# An antibody Fv against a bacterial nucleotidyl transferase domain

The target was a bacterial polymerase nucleotidyl transferase domain-containing protein.

Target sequence: MQPLFGLRTEELDIIRGILETAGPELERVAVFGSRAQGNYRPNSDLDLVLYGPLDEKSADRLWTLFQESPLPFSVDVKRYSAIVYLPLRQHIDQVAKPLFVHSAEGWVAEHDPDAAGAYHD

Starting Fv, numbered sequentially along each chain: VH: QITLKESGPTLVKPTQTLTLTCTFSGFSLDLDDVNVSWIRQPPGKALEWLASILWEDIKFNNPSLKSRLTVTKDTSKNQVVLTMTNMDPVDTATYYCARGTEEDGESPYDYVWGQGTLVTVSS VL: DIQMTQSPSSLSTSVGDRVTITCRASQGISNNLAWYQQKPGKAPKLLIYAASNLQSGVASRFSGSGSGTDFTFTISSLQPEDVATYFCQQKYTSPSTFGQGTKLEIK

This is the structural model for those sequences.
């Protein structure tokens, strides 16, 4: 099985477990930055963009859980809805790649590298 | 207390490449939410945005100058560097670096500016 | 590019007077507008962000309003230290652009 953005199965399980603590306002999560572009090192940060009407407090709580986790790299989270600078939003739309989507069965991994394209909300 | 300082040459000849360095004190460029912009002001004229470098080295250049501008971040030195090629007398201006942030509840605009450095382009 | 048209280009008035400066964007920019103060030989200082929000540490006599294309900057009671040039800036899209400025003087 191919490593998803250079993440081991154990690391994906940790990330999923943290995402399960989120409410229904978090709808999907994508990766951007070096891990999305394929030019990362094993200890590169994991940069996540969070989609849905979640508030800043919810995102801060997820960030704290990531910092307290046993992951061997830093995780940064950005709310897509909080990005007001249009060129930055367009950049994220072009480069972000899907990681997890929330469904009736819980958080499901996505492996299509083109699926995270432009987010239009 | 955060301060920024521009450094580099004050006199440049036409066609030469300008390199300016913005050095941060009291704040680390390792932080995810730091936005750094380069802005210039020709004497007696409006401010002109040149380029910005955001977290994860996401970069935006003014399209009118795009091929001439390179912005890089060196977090180990707490510096942001602007390179501008093919200088011309019309590029004579005071050059500023400035910092903003993308965090909610804080200003996303450039609220900390360096003192500026005048760059004169003449033969 | 979004053009920022600022008015008036200069203004001379008395201490204690109400000062009004306007800025018009060539396209809608929602509330993505900032106001700066610049004194001679100094860098600009951010006063107002997101059209109406007062930056921390800025005197309450400064205010901003507007949305879309038409924006107003106000000094409720002019003070001697307010002599400066004032600029608007849009940061809605790239390139970010500034107004030409309004030079404010005291009679």
């Amino acid at each position: 099985m191919q490593p998803l953005f250079g993440l081991r199965t154990e690391e994906l399980d940790i990330i999923r477990g943290i995402l399960e603590t989120a409410g229904p306002e978090l709808e999907r999560v994508a990766v951007f930055g070096s891990r999305a572009q394929g030019n990362y090192r094993p200890n590169s940060d994991l940069d996540l963009v969070l989609y849905g009407p979640l508030d800043e407090k919810s995102a801060d709580r997820l960030w704290t859980l990531f910092q307290e986790s046993p992951l061997p790299f830093s995780v940064d989270v950005k709310r897509y809805s909080a990005i007001v600078y249009l060129p930055l939003r367009q950049h994220i739309d072009q480069v972000a790649k899907p990681l997890f989507v929330h469904s009736a069965e819980g958080w499901v991994a996505e492996h299509d590298p083109d699926a995270a394209g432009a987010y239009h909300d | 207390q955060i301060t920024l300082k521009e450094s580099g040459p004050t006199l440049v000849k036409p066609t030469q490449t300008l390199t300016l360095t913005c050095t941060f004190s009291g704040f680390s460029l390792d932080l995810d939410d730091v936005n750094v912009s380069w802005i210039r002001q020709p004497p007696g004229k409006a401010l002109e945005w040149l380029a910005s470098i955001l977290w994860e080295d996401i970069k935006f250049n003014n399209p009118s100058l795009k091929s001439r501008l390179t912005v890089t971040k060196d977090t180990s030195k707490n510096q942001v560097v602007l390179t501008m090629t093919n200088m011309d007398p019309v590029d004579t201006a005071t050059y500023y670096c400035a910092r903003g942030t993308e965090e909610d509840g804080e200003s996303p605009y450039d609220y900390v500016w360096g003192q500026g450095t005048l760059v004169t382009v003449s033969s | 590019d979004i053009q920022m048209t600022q008015s008036p280009s200069s203004l001379s008035t008395s201490v204690g007077d109400r000062v009004t400066i306007t800025c018009r964007a060539s396209q809608g920019i929602s509330n993505n507008l900032a106001w700066y103060q610049q004194k001679p030989g100094k860098a600009p200082k951010l006063l107002i962000y997101a059209a109406s929000n007062l930056q921390s540490g800025v005197a309450s006599r400064f205010s901003g309003s507007g949305s879309g294309t038409d924006f107003t900057f106000t000094i409720s009671s002019l003070q001697p230290e307010d002599v400066a040039t004032y600029f608007c800036q849009q940061k809605y899209t790239s390139p970010s652009t500034f107004g030409q400025g309004t030079k404010l003087e005291i009679k």

All structures and binding outcomes here are computational estimates, and none was measured.

## CDR-H2 and CDR-H1

The first step made VH I58N, replacing an isoleucine that rested against target L88 and H91. Predicted binding was reduced, and the start remained the working design. The variant could not be placed reliably, but a polar amide was probably a poor substitute for a hydrophobic contact.

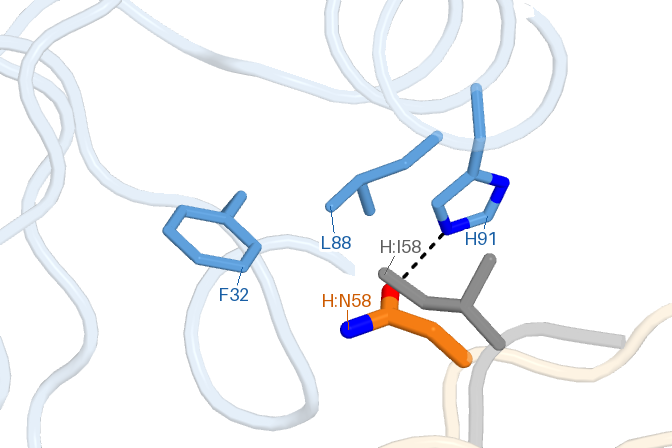
VH I58N near target F32, L88 and H91, with the old side chain in gray, the new one in orange and target residues in blue. Throughout, dashed lines are the polar contacts of just the one model drawn; some don't hold up in repeat predictions, and the text doesn't count them.

Next, VH D32Q replaced an aspartate lying close to target D45 and D76. The predicted effect was positive, and the mutation entered the working design. The glutamine formed a hydrogen bond with target W63. That bond and relief of repulsion between acids plausibly both helped.

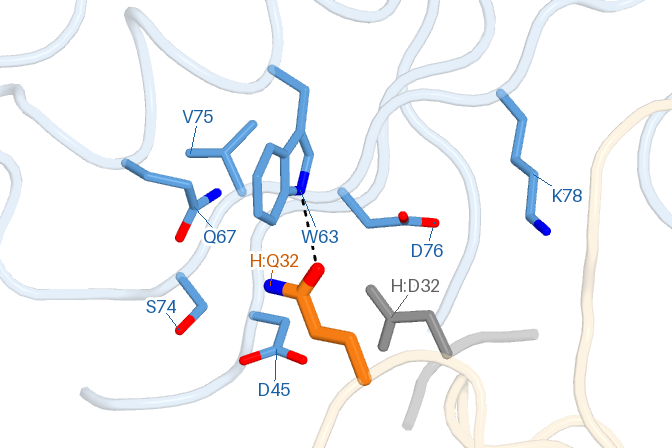
VH D32Q with target residues including D45, W63 and D76.

VH W55L, E56K and I58L came together. The tryptophan had touched target D76, the glutamate lay against target F32 and near D76, and the isoleucine now met target F32 and H91. The variant was predicted to bind far worse and was dropped. It gave no dependable pose from which to assign blame.

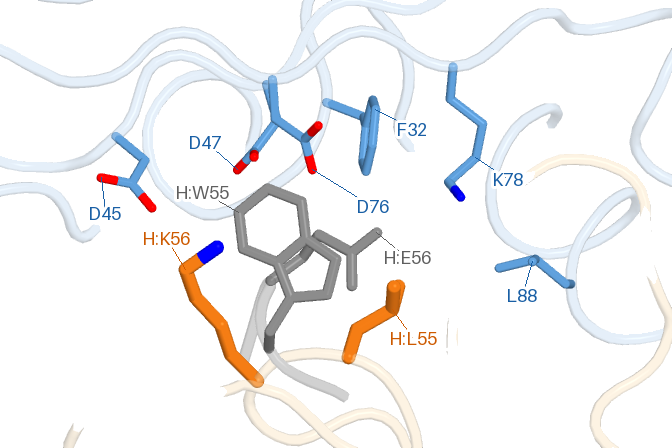
VH E56K and W55L near target F32, D45, D47, D76, K78 and L88.

## CDR-H2 and the CDR3 loops

The following step combined VH I58H, F60R and D104W. VH I58 contacted target F32 and H91, and VH F60 covered target Y85 and P87. VH D104 formed a salt bridge with target R79, touched target A82 and sat near target E56. The combination was predicted to be strongly deleterious. No reliable complex emerged, though putting polar groups at two hydrophobic contacts may have contributed.

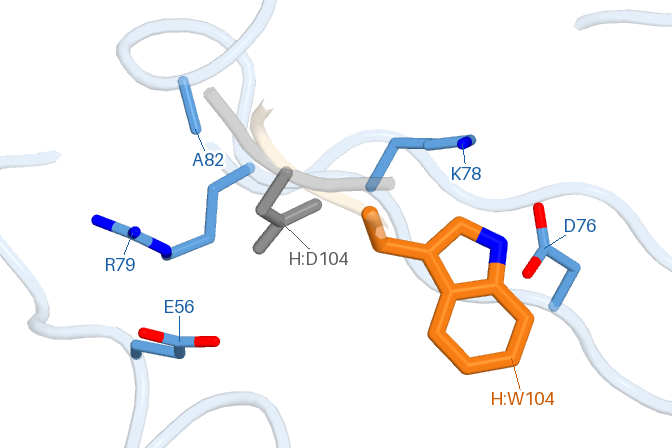
VH D104W, laid onto the earlier design's pose, near target E56, R79 and A82.

VH I58W, D104M and S107M altered the same isoleucine and aspartate, plus a serine that grazed target V84 and Y85. Predicted binding was greatly reduced, and the pose was again uncertain. Tryptophan may have been too bulky at VH 58, but its effect was not isolated.

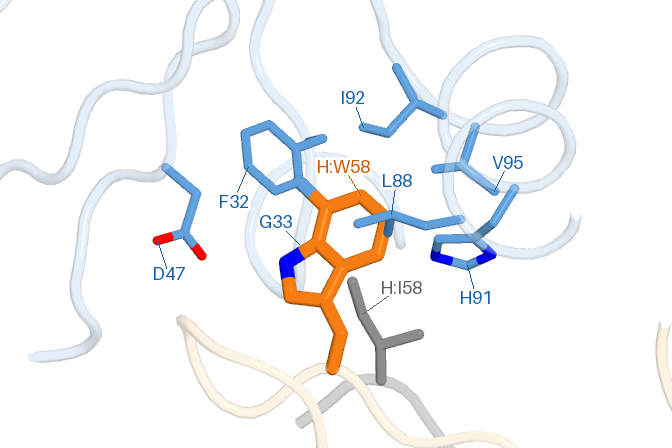
VH I58W among target residues including F32, L88, H91 and I92.

VL S94A removed the hydroxyl from a serine resting on target P87. The mutation was predicted to be about neutral and was not kept. Alanine made the same contact, suggesting that the hydroxyl mattered little.

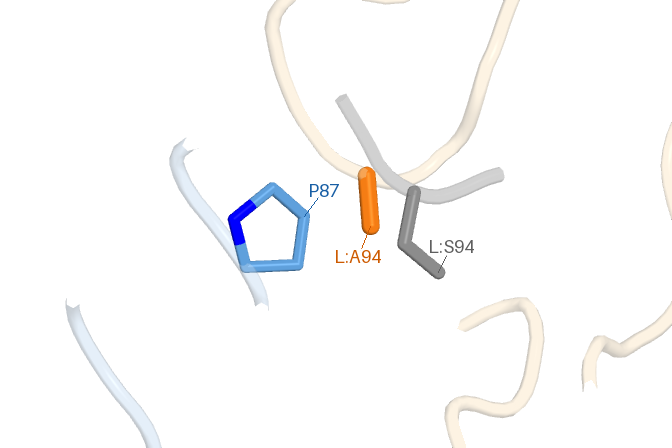
VL S94A beside target P87.

VH W55P, E56V and P108M changed residues that touched target D76, F32 and Y85, respectively. The variant was far inferior by the score. Valine met target F32 and D47 and methionine stayed on Y85, but the new proline found no stable contact, and VH D104 lost its salt bridge. Trading a broad aromatic ring for a backbone-constraining proline was one likely cost.

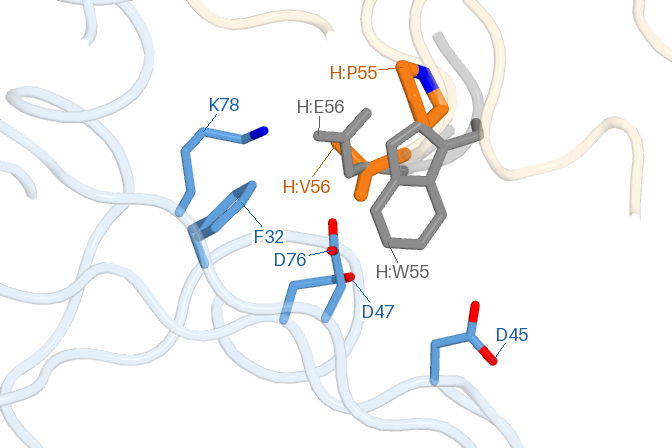
VH E56V and W55P near target F32, D45, D47, D76 and K78.

VH D104S changed only the aspartate paired with target R79. The predicted effect was negative. Serine merely brushed target A82 and V84. Nearby, VH G105 lost its backbone hydrogen bond to target A82, and VH P108 left target Y85. In this pose, the salt bridge may have held the loop in place, outweighing repulsion from target E56.

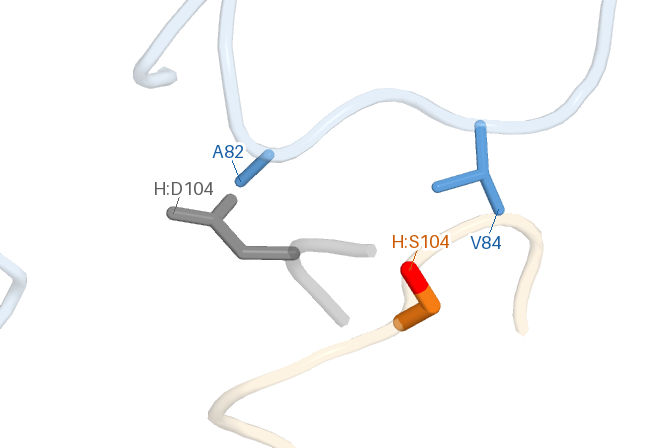
VH D104S near target A82 and V84, with the old binder laid onto the new pose.

VL T93F enlarged a residue in marginal contact with target L86 and P87. The variant was predicted to bind worse. The ring settled on target L86, while the backbone bond between VH G105 and target A82 disappeared. The added contact may have come at the expense of fit elsewhere.

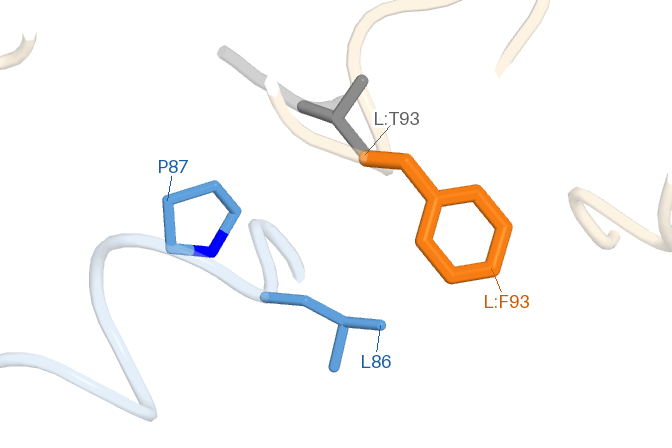
VL T93F beside target L86 and P87.

The working design, still carrying only VH D32Q, then received VH E56L, G105N and E106L. VH E56 lay on target F32 near the like-charged D76, VH G105 made its backbone bond to target A82, and VH E106 scarcely reached target V84. Predicted binding was greatly improved, and all three mutations were carried forward.

The pose shifted. VH L56 fitted against target F32 and D47, VH N105 hydrogen-bonded to target K78, and VH L106 nestled among target K78, A82 and I83. VH W55 regained contacts with target F32 and L88 that had lapsed with VH D32Q. The VH D104 salt bridge was lost, so it was apparently dispensable in this arrangement. Less repulsion and more nonpolar packing probably explained the gain, although no single mutation could be credited.

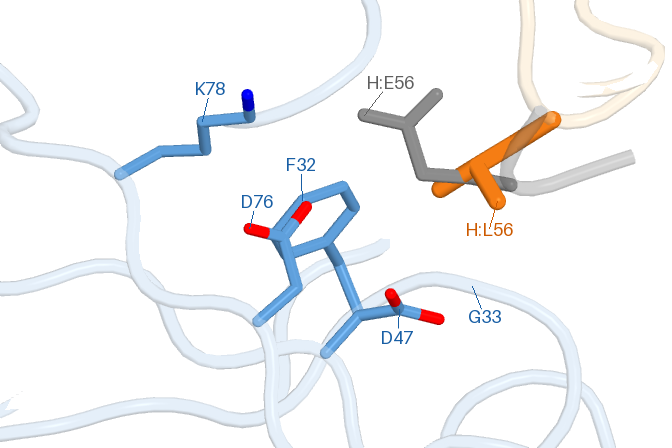
VH E56L near target F32, G33, D47, D76 and K78.

## Around target F32 and Y85 to L88

VH W55L and P108V were combined with VL Y92S. The tryptophan spanned target F32, K78 and L88, and the proline lay on target Y85. The tyrosine held target L86 through packing and a backbone hydrogen bond. The predicted effect was strongly negative. No trustworthy pose resulted, but shrinking two aromatic residues at once plausibly removed too much contact surface.

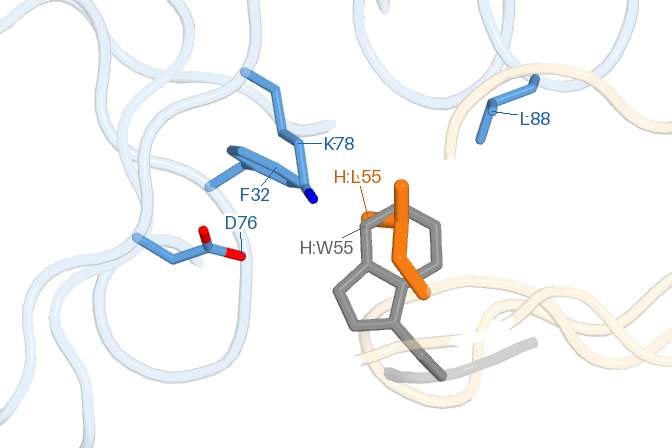
VH W55L near target F32, D76, K78 and L88.

Another step made VH L56Y, VH P108V and VL Y92F, changing the leucine on target F32 and D47 along with the same proline and tyrosine. This variant was predicted to bind far worse. VH Y56 added hydrogen bonds to target D47 and D76, and VL F92 preserved the contacts with target L86. However, VH V108 had no lasting contact, VH N105 lost its bond to target K78, and VH D33 approached the like-charged target D76. These costs may have outweighed the new hydrogen bonds.

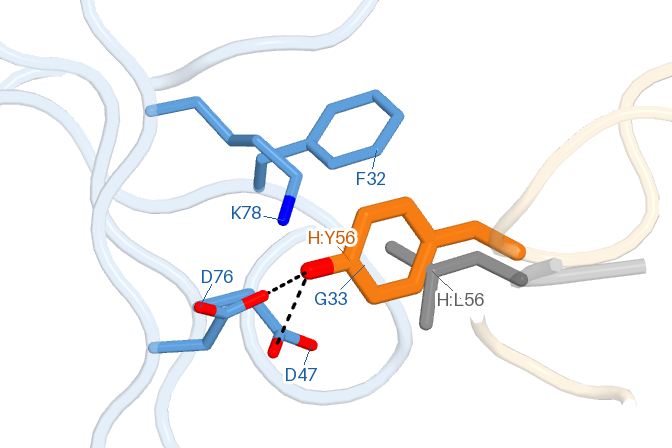
VH L56Y near target F32, G33, D47, D76 and K78.

VH F60Y added a hydroxyl to the ring lying on target Y85 and P87. It was predicted to be highly deleterious. Tyrosine stayed on target P87 and hydrogen-bonded to its backbone, but no longer packed against Y85. Accommodating the hydroxyl may have drawn the ring out of a better position.

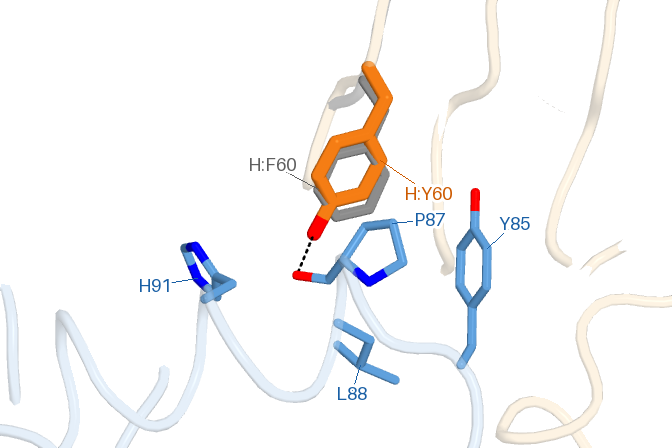
VH F60Y beside target Y85, P87, L88 and H91.

VH L56K, I58L and L106E followed. VH L56 had contacted target F32 and D47, VH I58 target H91, and VH L106 target K78, A82 and I83. Predicted binding was sharply reduced. The lysine formed salt bridges with target D45 and D47 but left F32, VH L58 retained target H91, and the glutamate kept only target A82. The new charge pairs seemingly did not repay the lost packing.

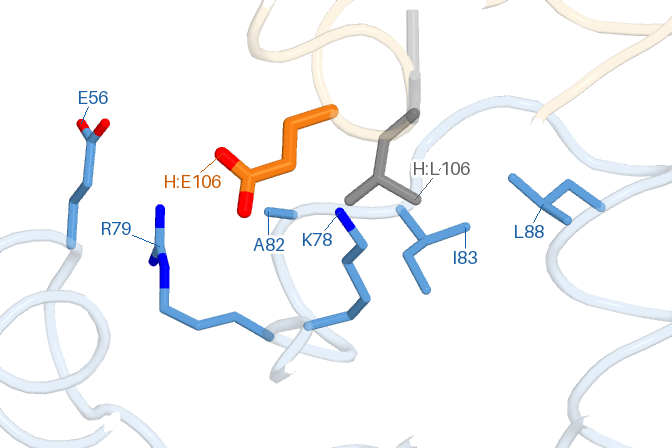
VH L106E among target residues including K78, A82 and I83.

VL K91G removed a side chain that only skimmed target Y85. The result was far inferior by the score. Glycine remained at the fringe of target Y85, and VL N32 gained contact with target V84, so the contacts did not explain the loss. Glycine may have made the loop too flexible.

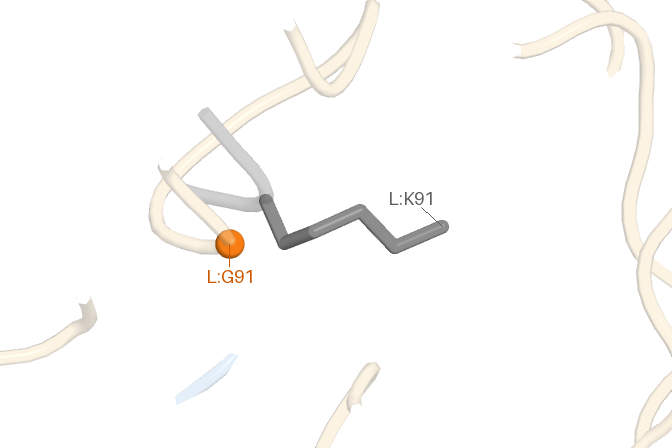
VL K91G, with no target residue close enough to be drawn.

## What the target wants from a binder

The best design carried VH D32Q, E56L, G105N and E106L. It had a confidently modelled interface and was predicted to bind far better than the start.

Final Fv: VH: QITLKESGPTLVKPTQTLTLTCTFSGFSLDLQDVNVSWIRQPPGKALEWLASILWLDIKFNNPSLKSRLTVTKDTSKNQVVLTMTNMDPVDTATYYCARGTEEDNLSPYDYVWGQGTLVTVSS VL: DIQMTQSPSSLSTSVGDRVTITCRASQGISNNLAWYQQKPGKAPKLLIYAASNLQSGVASRFSGSGSGTDFTFTISSLQPEDVATYFCQQKYTSPSTFGQGTKLEIK

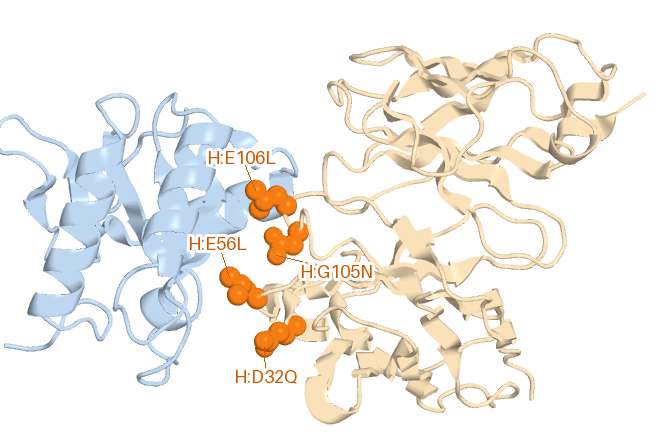
The whole final complex, with the target in pale blue, the binder in pale orange and side chains that differ from the start as orange spheres.

The predictions favored a hydrophobic CDR-H2, with VH L54, W55, L56 and I58 together covering target F32, L88 and H91, and phenylalanine at VH 60 on target Y85 and P87. In CDR-H3, the favored design offered an amide at VH 105 to target K78, leucine at VH 106 against target K78, A82 and I83, and proline at VH 108 on target Y85. An aromatic residue at VL 92 met target L86. Several of these preferences rested only on combined mutations, and VH L54 was never varied.

Near the target's acidic D45, D47 and D76, the predictions favored neutral side chains, namely glutamine at VH 32 and leucine at VH 56. Neither combination with lysine at VH 56 helped. Single mutations argued against asparagine at VH 58, tyrosine at VH 60, phenylalanine at VL 93, glycine at VL 91 and, in the earlier pose, serine at VH 104. Overall, the predictions favored preserving nonpolar packing over trading it for an extra hydrogen bond or salt bridge.